Mutating an antibody Fv against a Rhizobiaceae antitoxin

The target is a toxin-antitoxin system antitoxin component (TIGR02293 family) from Rhizobiaceae: MNVRKGTPPVISEAQIMTKAAVIAADRLGLDTATFATTIGVSETRIVEMTRLEDLLRKGTPPFERALLLIRLFRTLKHAGDEITARKWLHEQNDAMGCRPIEMVTEPDNLGKLIRHLEDEAMAREPGCMDGVQ

The starting Fv, numbered sequentially along each chain: VH: EVQLQESGPSLVKPSQTLSLTCSVTGDSNTKDSWSWIRKFPGNKLEYMGYIKSNGDTYYHPSLKSRISITRDTSKNQYYLQLNSVTTEDTATYYCARDGLEYWGQGTSVTVSS VL: DIVLTQSPATLSVTPGDSVSLSCRASQSIIFFLHWYQQKSHESPRLLIKYTDDLLSGIPSRFSGSGSGTDFTLSINSVETEDFGMYFCQQDVIPPTTFGGGTKLEIK

Computed backbone of the complex, before any changes:
């Protein structure tokens, strides 16, 4: 049966989340290799996702990691501008004992980092050794 | 500090090709994207497309058959070509960088016989 | 294409008034909604990115809120330099689209 001309196709959650993840990675300054590692996919797949030729699927680990990356982007933007967020992410953090990007590319650490940032002012910064794994 | 300046003809005849140049001065990131946006009479804004530093392009689907965005990195210039124009292409054309944080001054283009 | 519907089309106020401008998206855009100001004979100026992130150099009387499909730009105590056009824009669902604008004018 034909598609109704006056009713545009609904954009799927997969398309929205895939594009949102690509935007978040780009604005946080993640290169293709780092983005791929962060969500657990190949670099080829990152290129396909950027073109919306391959989509993240709900219920898969890459989709769940992408959600965390999107949340990180929003949380860091509230703390400052994009330049400040990129700088913080990629530079050595003495309080943490590593560069925060090293926590971002490991799934368990990314979740802990986000929860810490969202839990607000009284929490101490996580150490890179806190969530050894 | 980034500055953008559009240049090109202010009058183009129907069926001709509109060609515009965006000249960029100041710091540039090699991973930046450069966009073209136009504003029609009546204040409607339309995003036309972009080109990235690596040459990748994106075009609005309604323009895809007649738009081309190119660059000359040695001159730090970005170009818009719109083929087969009609009076409906009359607009102010802007170039912009990145998340549309830096806009050029805009150039007014009239398509008329 | 995502349609962004801005209301009201025109808002007439006296300096010192506080106002809210609405932008409604035809489907969820999460928080990927941006606000621009355009004064007569000027280029658009980005005010707010990602719903509520106020850009450096923009007066704190501007703020943004909302999520999903409903977004608001608020101006607390409008000043004379605030009069002009305001546009919302989304960039999460291609093609990138703008709202039709709200004209803020002096009463």
């Amino acid at each position: 049966m034909n598609v109704r001309k006056g009713t545009p196709p609904v954009i799927s959650e997969a398309q929205i989340m895939t594009k949102a993840a690509v935007i978040a990675a780009d604005r946080l300054g993640l290169d293709t290799a780092t983005f791929a590692t962060t969500i657990g996919v190949s670099e080829t797949r990152i290129v396909e996702m950027t073109r919306l030729e391959d989509l993240l699927r709900k219920g898969t680990p890459p989709f769940e990691r992408a959600l965390l990356l999107i949340r990180l982007f929003r949380t860091l933007k509230h703390a400052g501008d994009e330049i400040t967020a990129r700088k913080w992410l990629h530079e050595q953090n003495d309080a943490m004992g590593c560069r925060p990007i090293e926590m971002v590319t490991e799934p368990d650490n990314l979740g802990k980092l986000i929860r810490h940032l969202e839990d607000e002012a009284m929490a101490r910064e996580p150490g890179c050794m806190d969530g050894v794994q | 500090e980034v500055q953008l300046q559009e240049s090109g003809p202010s009058l183009v005849k129907p069926s001709q090709t509109l060609s515009l140049t965006c000249s960029v001065t100041g710091d540039s990131n090699t991973k930046d994207s450069w966009s073209w946006i136009r504003k029609f009479p009546g204040n409607k804004l339309e995003y036309m497309g972009y080109i990235k530093s690596n040459g990748d392009t994106y075009y609005h689907p309604s323009l895809k058959s007649r738009i081309s965005i190119t660059r000359d990195t040695s001159k730090n210039q970005y170009y818009l070509q719109l083929n087969s124009v009609t009076t409906e292409d009359t607009a102010t054309y802007y170039c912009a960088r990145d998340g549309l944080e830096y806009w050029g001054q805009g150039t007014s283009v009239t398509v008329s016989s | 294409d995502i349609v962004l519907t801005q209301s009201p089309a025109t808002l007439s106020v006296t300096p010192g008034d506080s106002v809210s401008l609405s932008c409604r998206a035809s489907q969820s855009i999460i928080f990927f909604l941006h606000w621009y100001q355009q004064k007569s004979h000027e280029s658009p100026r980005l005010l707010i990115k990602y719903t509520d992130d106020l850009l450096s150099g923009i007066p704190s009387r501007f703020s943004g809120s909302g999520s999903g499909t409903d977004f608001t730009l608020s101006i607390n105590s409008v000043e004379t330099e605030d009069f002009g056009m305001y546009f919302c824009q989304q960039d999460v669902i291609p093609p990138t689209t703008f709202g039709g604008g709200t004209k803020l004018e002096i009463k």

All structures and outcomes here are computed; none has been measured.

Trial 1 combines light p.Phe31Gln in CDR-L1 with light p.Thr51Gln in CDR-L2. Phe31 rests against target Ile70, Phe73 and Arg74, while Thr51 only grazes Arg74. The pair is predicted to impair binding severely, and no reliable complex emerges. Polar glutamine may suit this largely hydrophobic patch poorly, though the two effects cannot be separated.

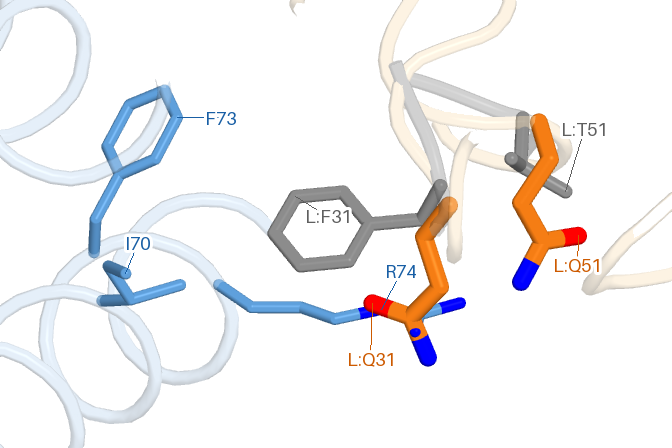
Light p.Phe31Gln and p.Thr51Gln are overlaid on the earlier pose by target Ile70, Phe73 and Arg74, with old side chains gray, new ones orange and target residues blue. Throughout, dashed lines are the polar contacts of just the one model drawn; the text goes by what most predictions agree on, which may be fewer bonds.

Trial 2 makes light p.Val92Ala in CDR-L3, where valine sits against target Lys19 and Ala20. This is expected to reduce affinity sharply, leaving the placement uncertain. In this arrangement, the two lost methyl groups may be needed to fill space against the target helix.

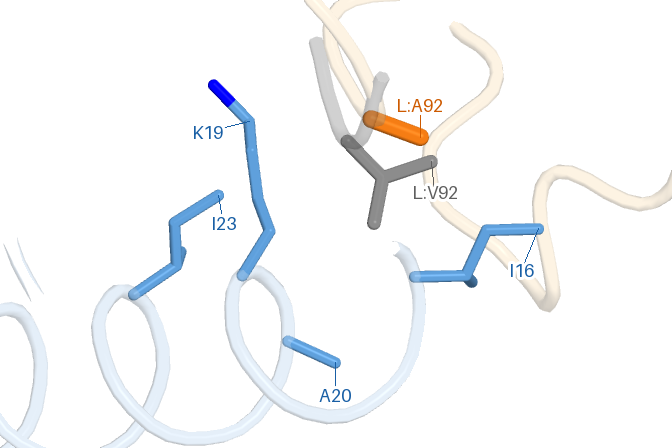
Light p.Val92Ala is shown with target Ile16, Lys19, Ala20 and Ile23.

Trial 3 pairs light p.Val92Ala with heavy p.Asp32Ser, at a CDR-H1 position lacking stable target contact. The variant is expected to be a much weaker binder than the starting design, again without a dependable pose. The light mutation could account for this alone, and the heavy one offers no evident rescue.

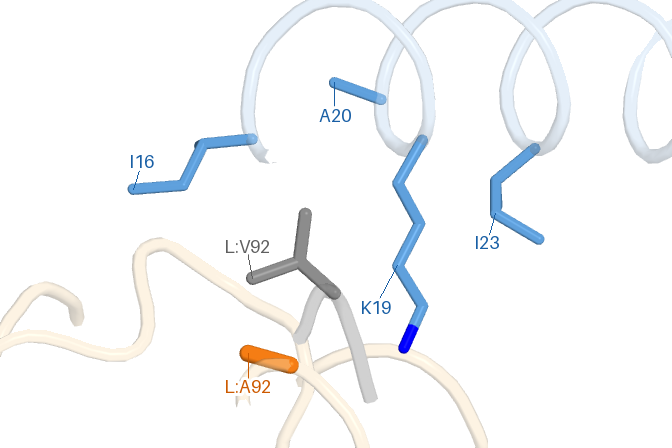
Light p.Val92Ala appears beside target Ile16, Lys19, Ala20 and Ile23.

Trial 4 introduces light p.Tyr50Ile and light p.Val92Leu. Tyr50, in CDR-L2, leans on target Phe73 and Lys77, and Val92 on Lys19 and Ala20. Together they are predicted to weaken binding greatly, and the complex cannot be placed with confidence. Both new residues are hydrophobic, so shape may matter, but neither is isolated.

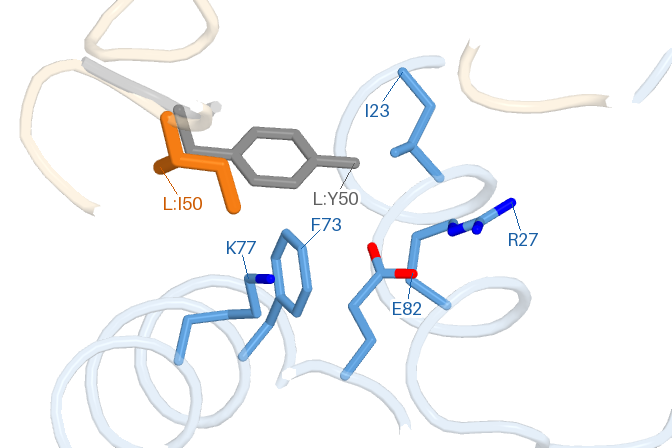
Light p.Tyr50Ile is overlaid on the earlier pose near target Ile23, Arg27, Phe73, Lys77 and Glu82.

Trial 5 tests light p.Phe32Leu, replacing a CDR-L1 ring that contacts target Ala20 and Ile23. It is predicted to improve binding and becomes the current lead. Leu32 keeps the Ala20 contact as the pose shifts, light Ile30 and Phe31 also reach Ala20, and heavy Pro61 meets target Lys5. Leucine plausibly lets the loop settle around the small alanine while preserving a hydrophobic surface.

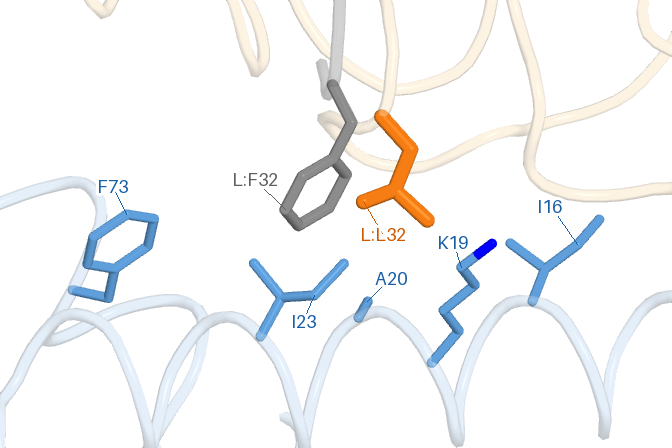
Light p.Phe32Leu is shown among target Ile16, Lys19, Ala20, Ile23 and Phe73.

Trial 6 applies light p.Leu32Gly to the residue resting on target Ala20. Affinity is expected to fall steeply relative to the current lead, and no convincing pose remains. Glycine probably leaves a gap and loosens the loop.

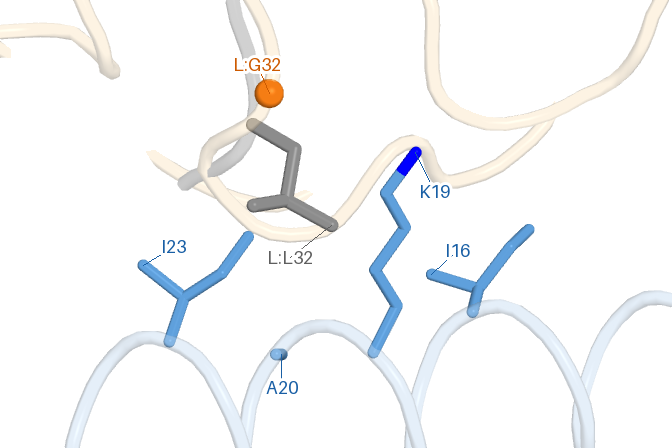
Light p.Leu32Gly is overlaid on the earlier pose with target Ile16, Lys19, Ala20 and Ile23.

Trial 7 takes light p.Phe31Gln alone. The ring now touches target Ala20, Ile23, Ile70, Phe73 and Arg74. Replacing it is predicted to impair binding heavily, with no trustworthy placement. The ring spans two helical stretches of the target, and a flexible amide is unlikely to reproduce that nonpolar packing.

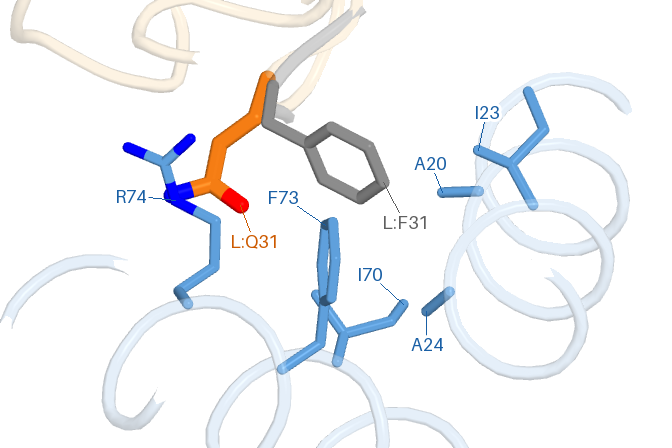
Light p.Phe31Gln is overlaid on the earlier pose amid target Ala20, Ile23, Ala24, Ile70, Phe73 and Arg74.

Trial 8 makes light p.Ile93Phe in CDR-L3, where isoleucine lies against target Ser12, Gln15 and Ile16. The result is expected to be a far weaker binder, and its pose is unresolved. A broad, rigid ring may not fit where the branched chain does.

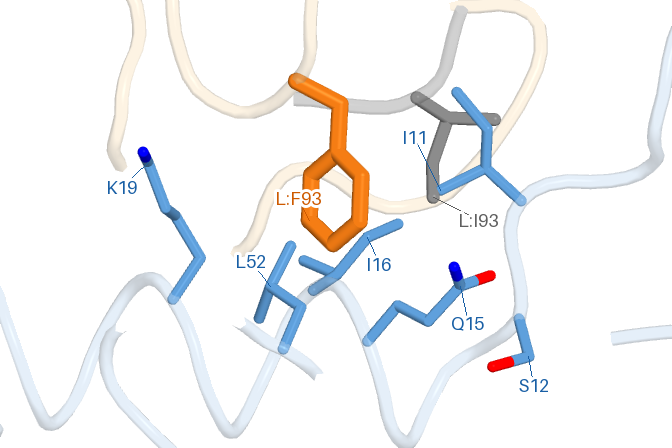
Light p.Ile93Phe is shown with target Ile11, Ser12, Gln15, Ile16, Lys19 and Leu52.

Trial 9 joins heavy p.Tyr58Pro to light p.Ser28Tyr. Tyr58, in CDR-H2, contacts target Arg4, and Ser28, in CDR-L1, just brushes target Ile16. The combination is predicted to weaken binding drastically and yields no reliable complex. Proline could distort the heavy backbone, but the light mutation may also contribute.

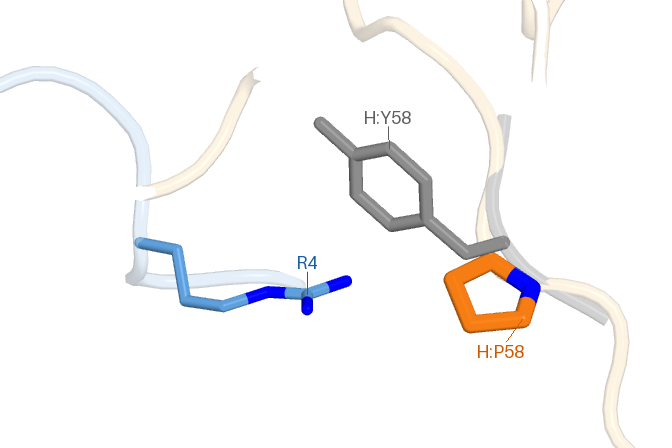
Heavy p.Tyr58Pro is overlaid on the earlier pose next to target Arg4.

Trial 10 combines light p.Ser28Thr, at the fringe of target Ile16, with light p.Phe31Trp, in the patch around target Ile23 and Phe73. A large loss of affinity is expected, and the placement becomes uncertain. Tryptophan may be too bulky for the space phenylalanine fills, although threonine's share is unknown.

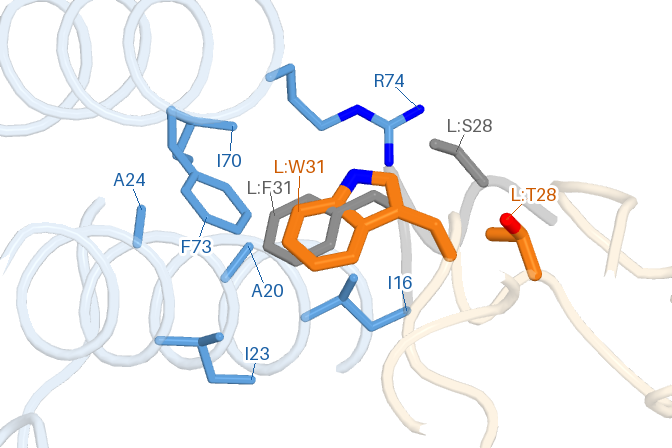
Light p.Phe31Trp and p.Ser28Thr appear with target Ile16, Ala20, Ile23, Ala24, Ile70, Phe73 and Arg74.

Trial 11 tests light p.Ile29Phe, at a CDR-L1 residue that hardly reaches target Ile16. It is predicted to impair binding severely, without a credible pose. So slight a contact does not explain this. The position often points inward in antibodies, so a ring might disturb the loop's shape.

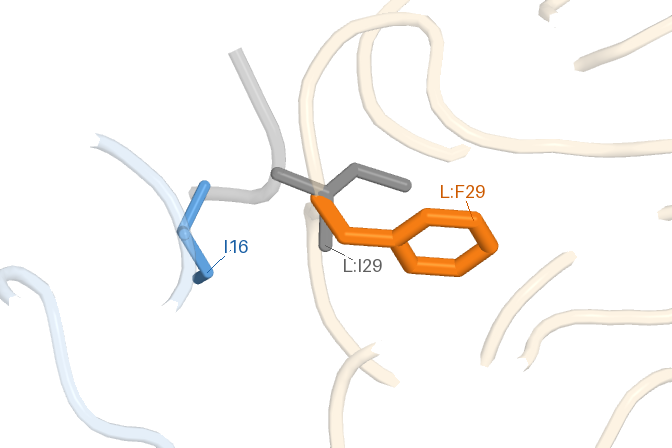
Light p.Ile29Phe is shown near target Ile16.

Trial 12 introduces light p.Ser28Trp and light p.Leu32Tyr, where serine skims target Ile16 and leucine covers Ala20. Predicted binding is essentially unchanged, so the current lead stays. Trp28 still only skims Ile16, while Tyr32 contacts Ala20 and Ile23 and hydrogen-bonds to the Ala20 backbone. The pose shifts, bringing light Ile2 and Gln27 onto target Ile11, but light Ile30 and Phe31 leave Ala20 and heavy Pro61 leaves Lys5. Gains and losses seem to cancel, and a ring at light 32 can evidently be accommodated.

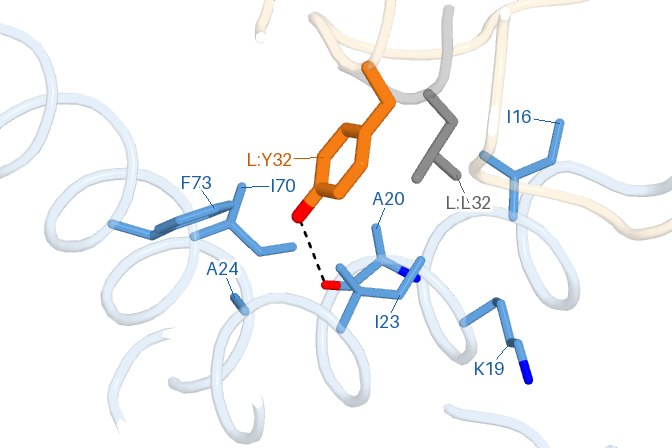
Light p.Leu32Tyr is shown among target Ile16, Lys19, Ala20, Ile23, Ala24, Ile70 and Phe73.

Trial 13 pairs heavy p.Tyr58Ser with light p.Pro95Ser. The tyrosine lies against target Arg4, whereas the CDR-L3 proline has no lasting target contact. The pair is predicted to strengthen binding, and both mutations enter the current lead. Neither serine holds a stable contact. As the pose moves, heavy Pro61 loses target Lys5 and light Ile93 loses Ser12 and Ile16, so contacts do not explain the gain. CDR-L3 may relax without the proline, but neither mutation can be credited alone.

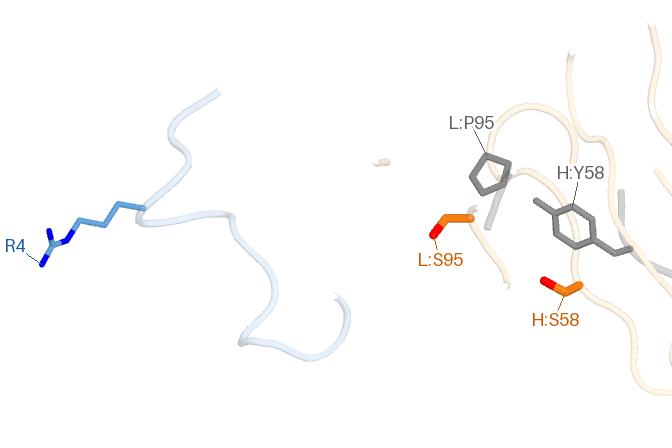
Heavy p.Tyr58Ser and light p.Pro95Ser are shown with target Arg4.

Trial 14 returns to light p.Val92Ala, with valine now resting on target Ile16. Here the mutation is expected to enhance affinity, and it joins the current lead. Ala92 retains Ile16, and light Ile93 regains contact with it. A smaller side chain probably lets the loop draw closer. The same mutation was strongly unfavorable when valine faced Lys19 and Ala20, so the preferred size appears to depend on the pose.

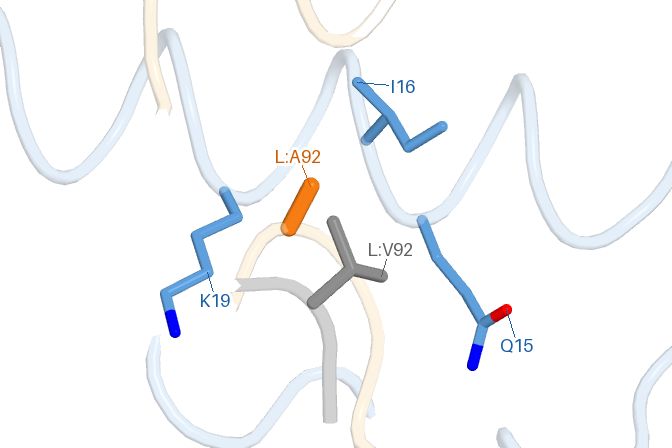
Light p.Val92Ala appears beside target Gln15, Ile16 and Lys19.

Trial 15 makes light p.Tyr50Arg, where the ring now contacts target Ile23 and Arg27. Affinity is expected to stay about the same, and the mutation is not kept. Arg50 brings a positive charge close to Arg27, and light Asp53 loses its salt bridge to that residue. New packing of light Ile30 on target Ile70 may offset these costs.

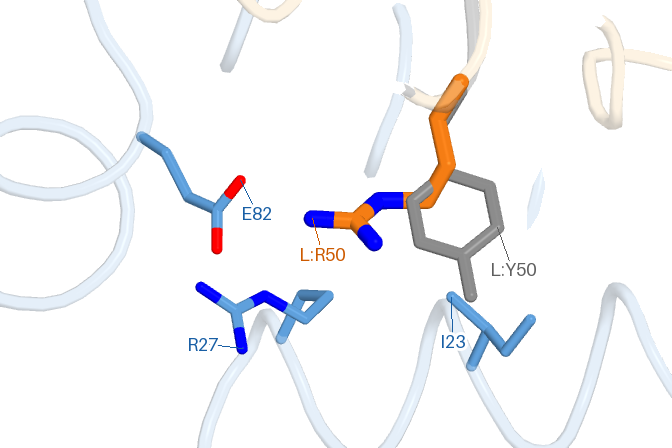
Light p.Tyr50Arg is shown with target Ile23, Arg27 and Glu82.

Trial 16 tests heavy p.Asn54Asp, at a CDR-H2 position with no persistent target contact. It is predicted to leave binding much as it is, and the current lead stands. Aspartate finds no partner either, so its charge probably sits too far away to matter.

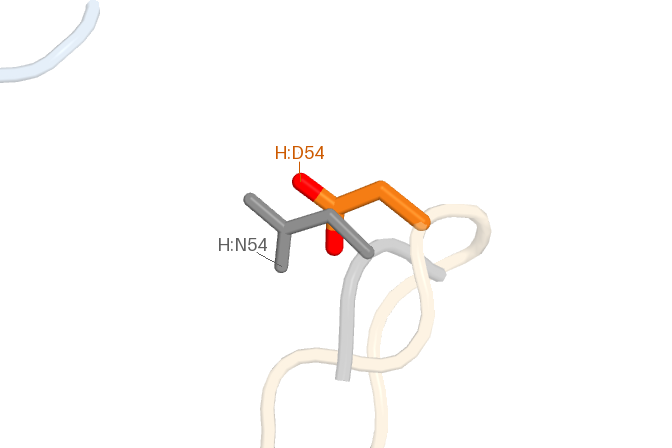
Heavy p.Asn54Asp is shown with no target residue close enough to draw.

Trial 17 combines light p.Ala92Val and light p.Ile93Thr. Both old residues touch target Ile16, and Ile93 also touches Ser12. The variant is expected to be a much weaker binder. Val92 keeps Ile16 and light Leu32 gains target Ile23, but Thr93 contacts Ile11 instead of Ser12 and Ile16. Restoring valine reverses a predicted gain, and the shorter, polar threonine probably adds to the loss by covering Ile16 less well.

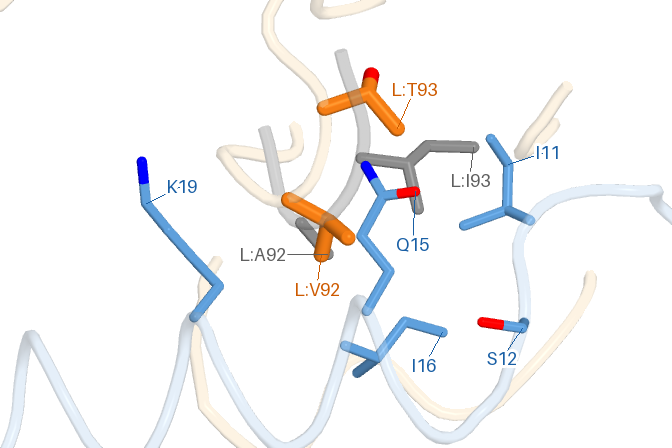
Light p.Ala92Val and p.Ile93Thr appear with target Ile11, Ser12, Gln15, Ile16 and Lys19.

The best design is the lead from trial 14, carrying heavy p.Tyr58Ser and light p.Phe32Leu, p.Val92Ala and p.Pro95Ser. It is expected to be a far stronger binder than the starting Fv, and its interface is modelled with confidence.

Its sequence is: VH: EVQLQESGPSLVKPSQTLSLTCSVTGDSNTKDSWSWIRKFPGNKLEYMGYIKSNGDTSYHPSLKSRISITRDTSKNQYYLQLNSVTTEDTATYYCARDGLEYWGQGTSVTVSS VL: DIVLTQSPATLSVTPGDSVSLSCRASQSIIFLLHWYQQKSHESPRLLIKYTDDLLSGIPSRFSGSGSGTDFTLSINSVETEDFGMYFCQQDAIPSTTFGGGTKLEIK

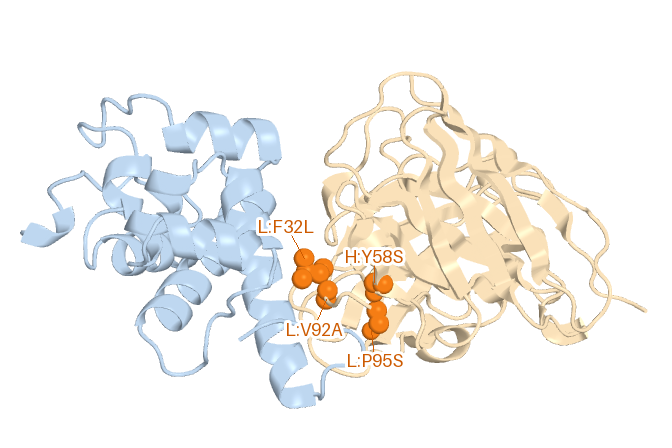
The final complex shows the target in pale blue, the binder in pale orange and the side chains that differ from the start as orange spheres.

The predictions favor an interface carried by the light chain, with closely fitted hydrophobic side chains at its center. Light Phe31 spans target Ala20, Ile23, Ile70, Phe73 and Arg74. Light Ile30 covers target Ile16, Met17 and Ala20, and light Leu32 rests on Lys19 and Ala20. Light Ala92 and Ile93 share target Ile16, with alanine preferred only in the later pose.

Around this core, the modelled complex meets the target's positive charges with acidic residues: light Asp52 with Arg74 and Lys77, Asp53 with Arg27, and Asp91 with Lys19. Light Gln27 also hydrogen-bonds to target Ser12. These polar positions were not mutated, so their importance is inferred from structure alone.

The predictions argue against glutamine at light 31, glycine at light 32 and phenylalanine at light 29 or 93. Tryptophan at light 31 and threonine at light 93 are also suspect, though tested only alongside other mutations. Overall, they favor fit over bulk, with side-chain size reconsidered whenever the pose moves.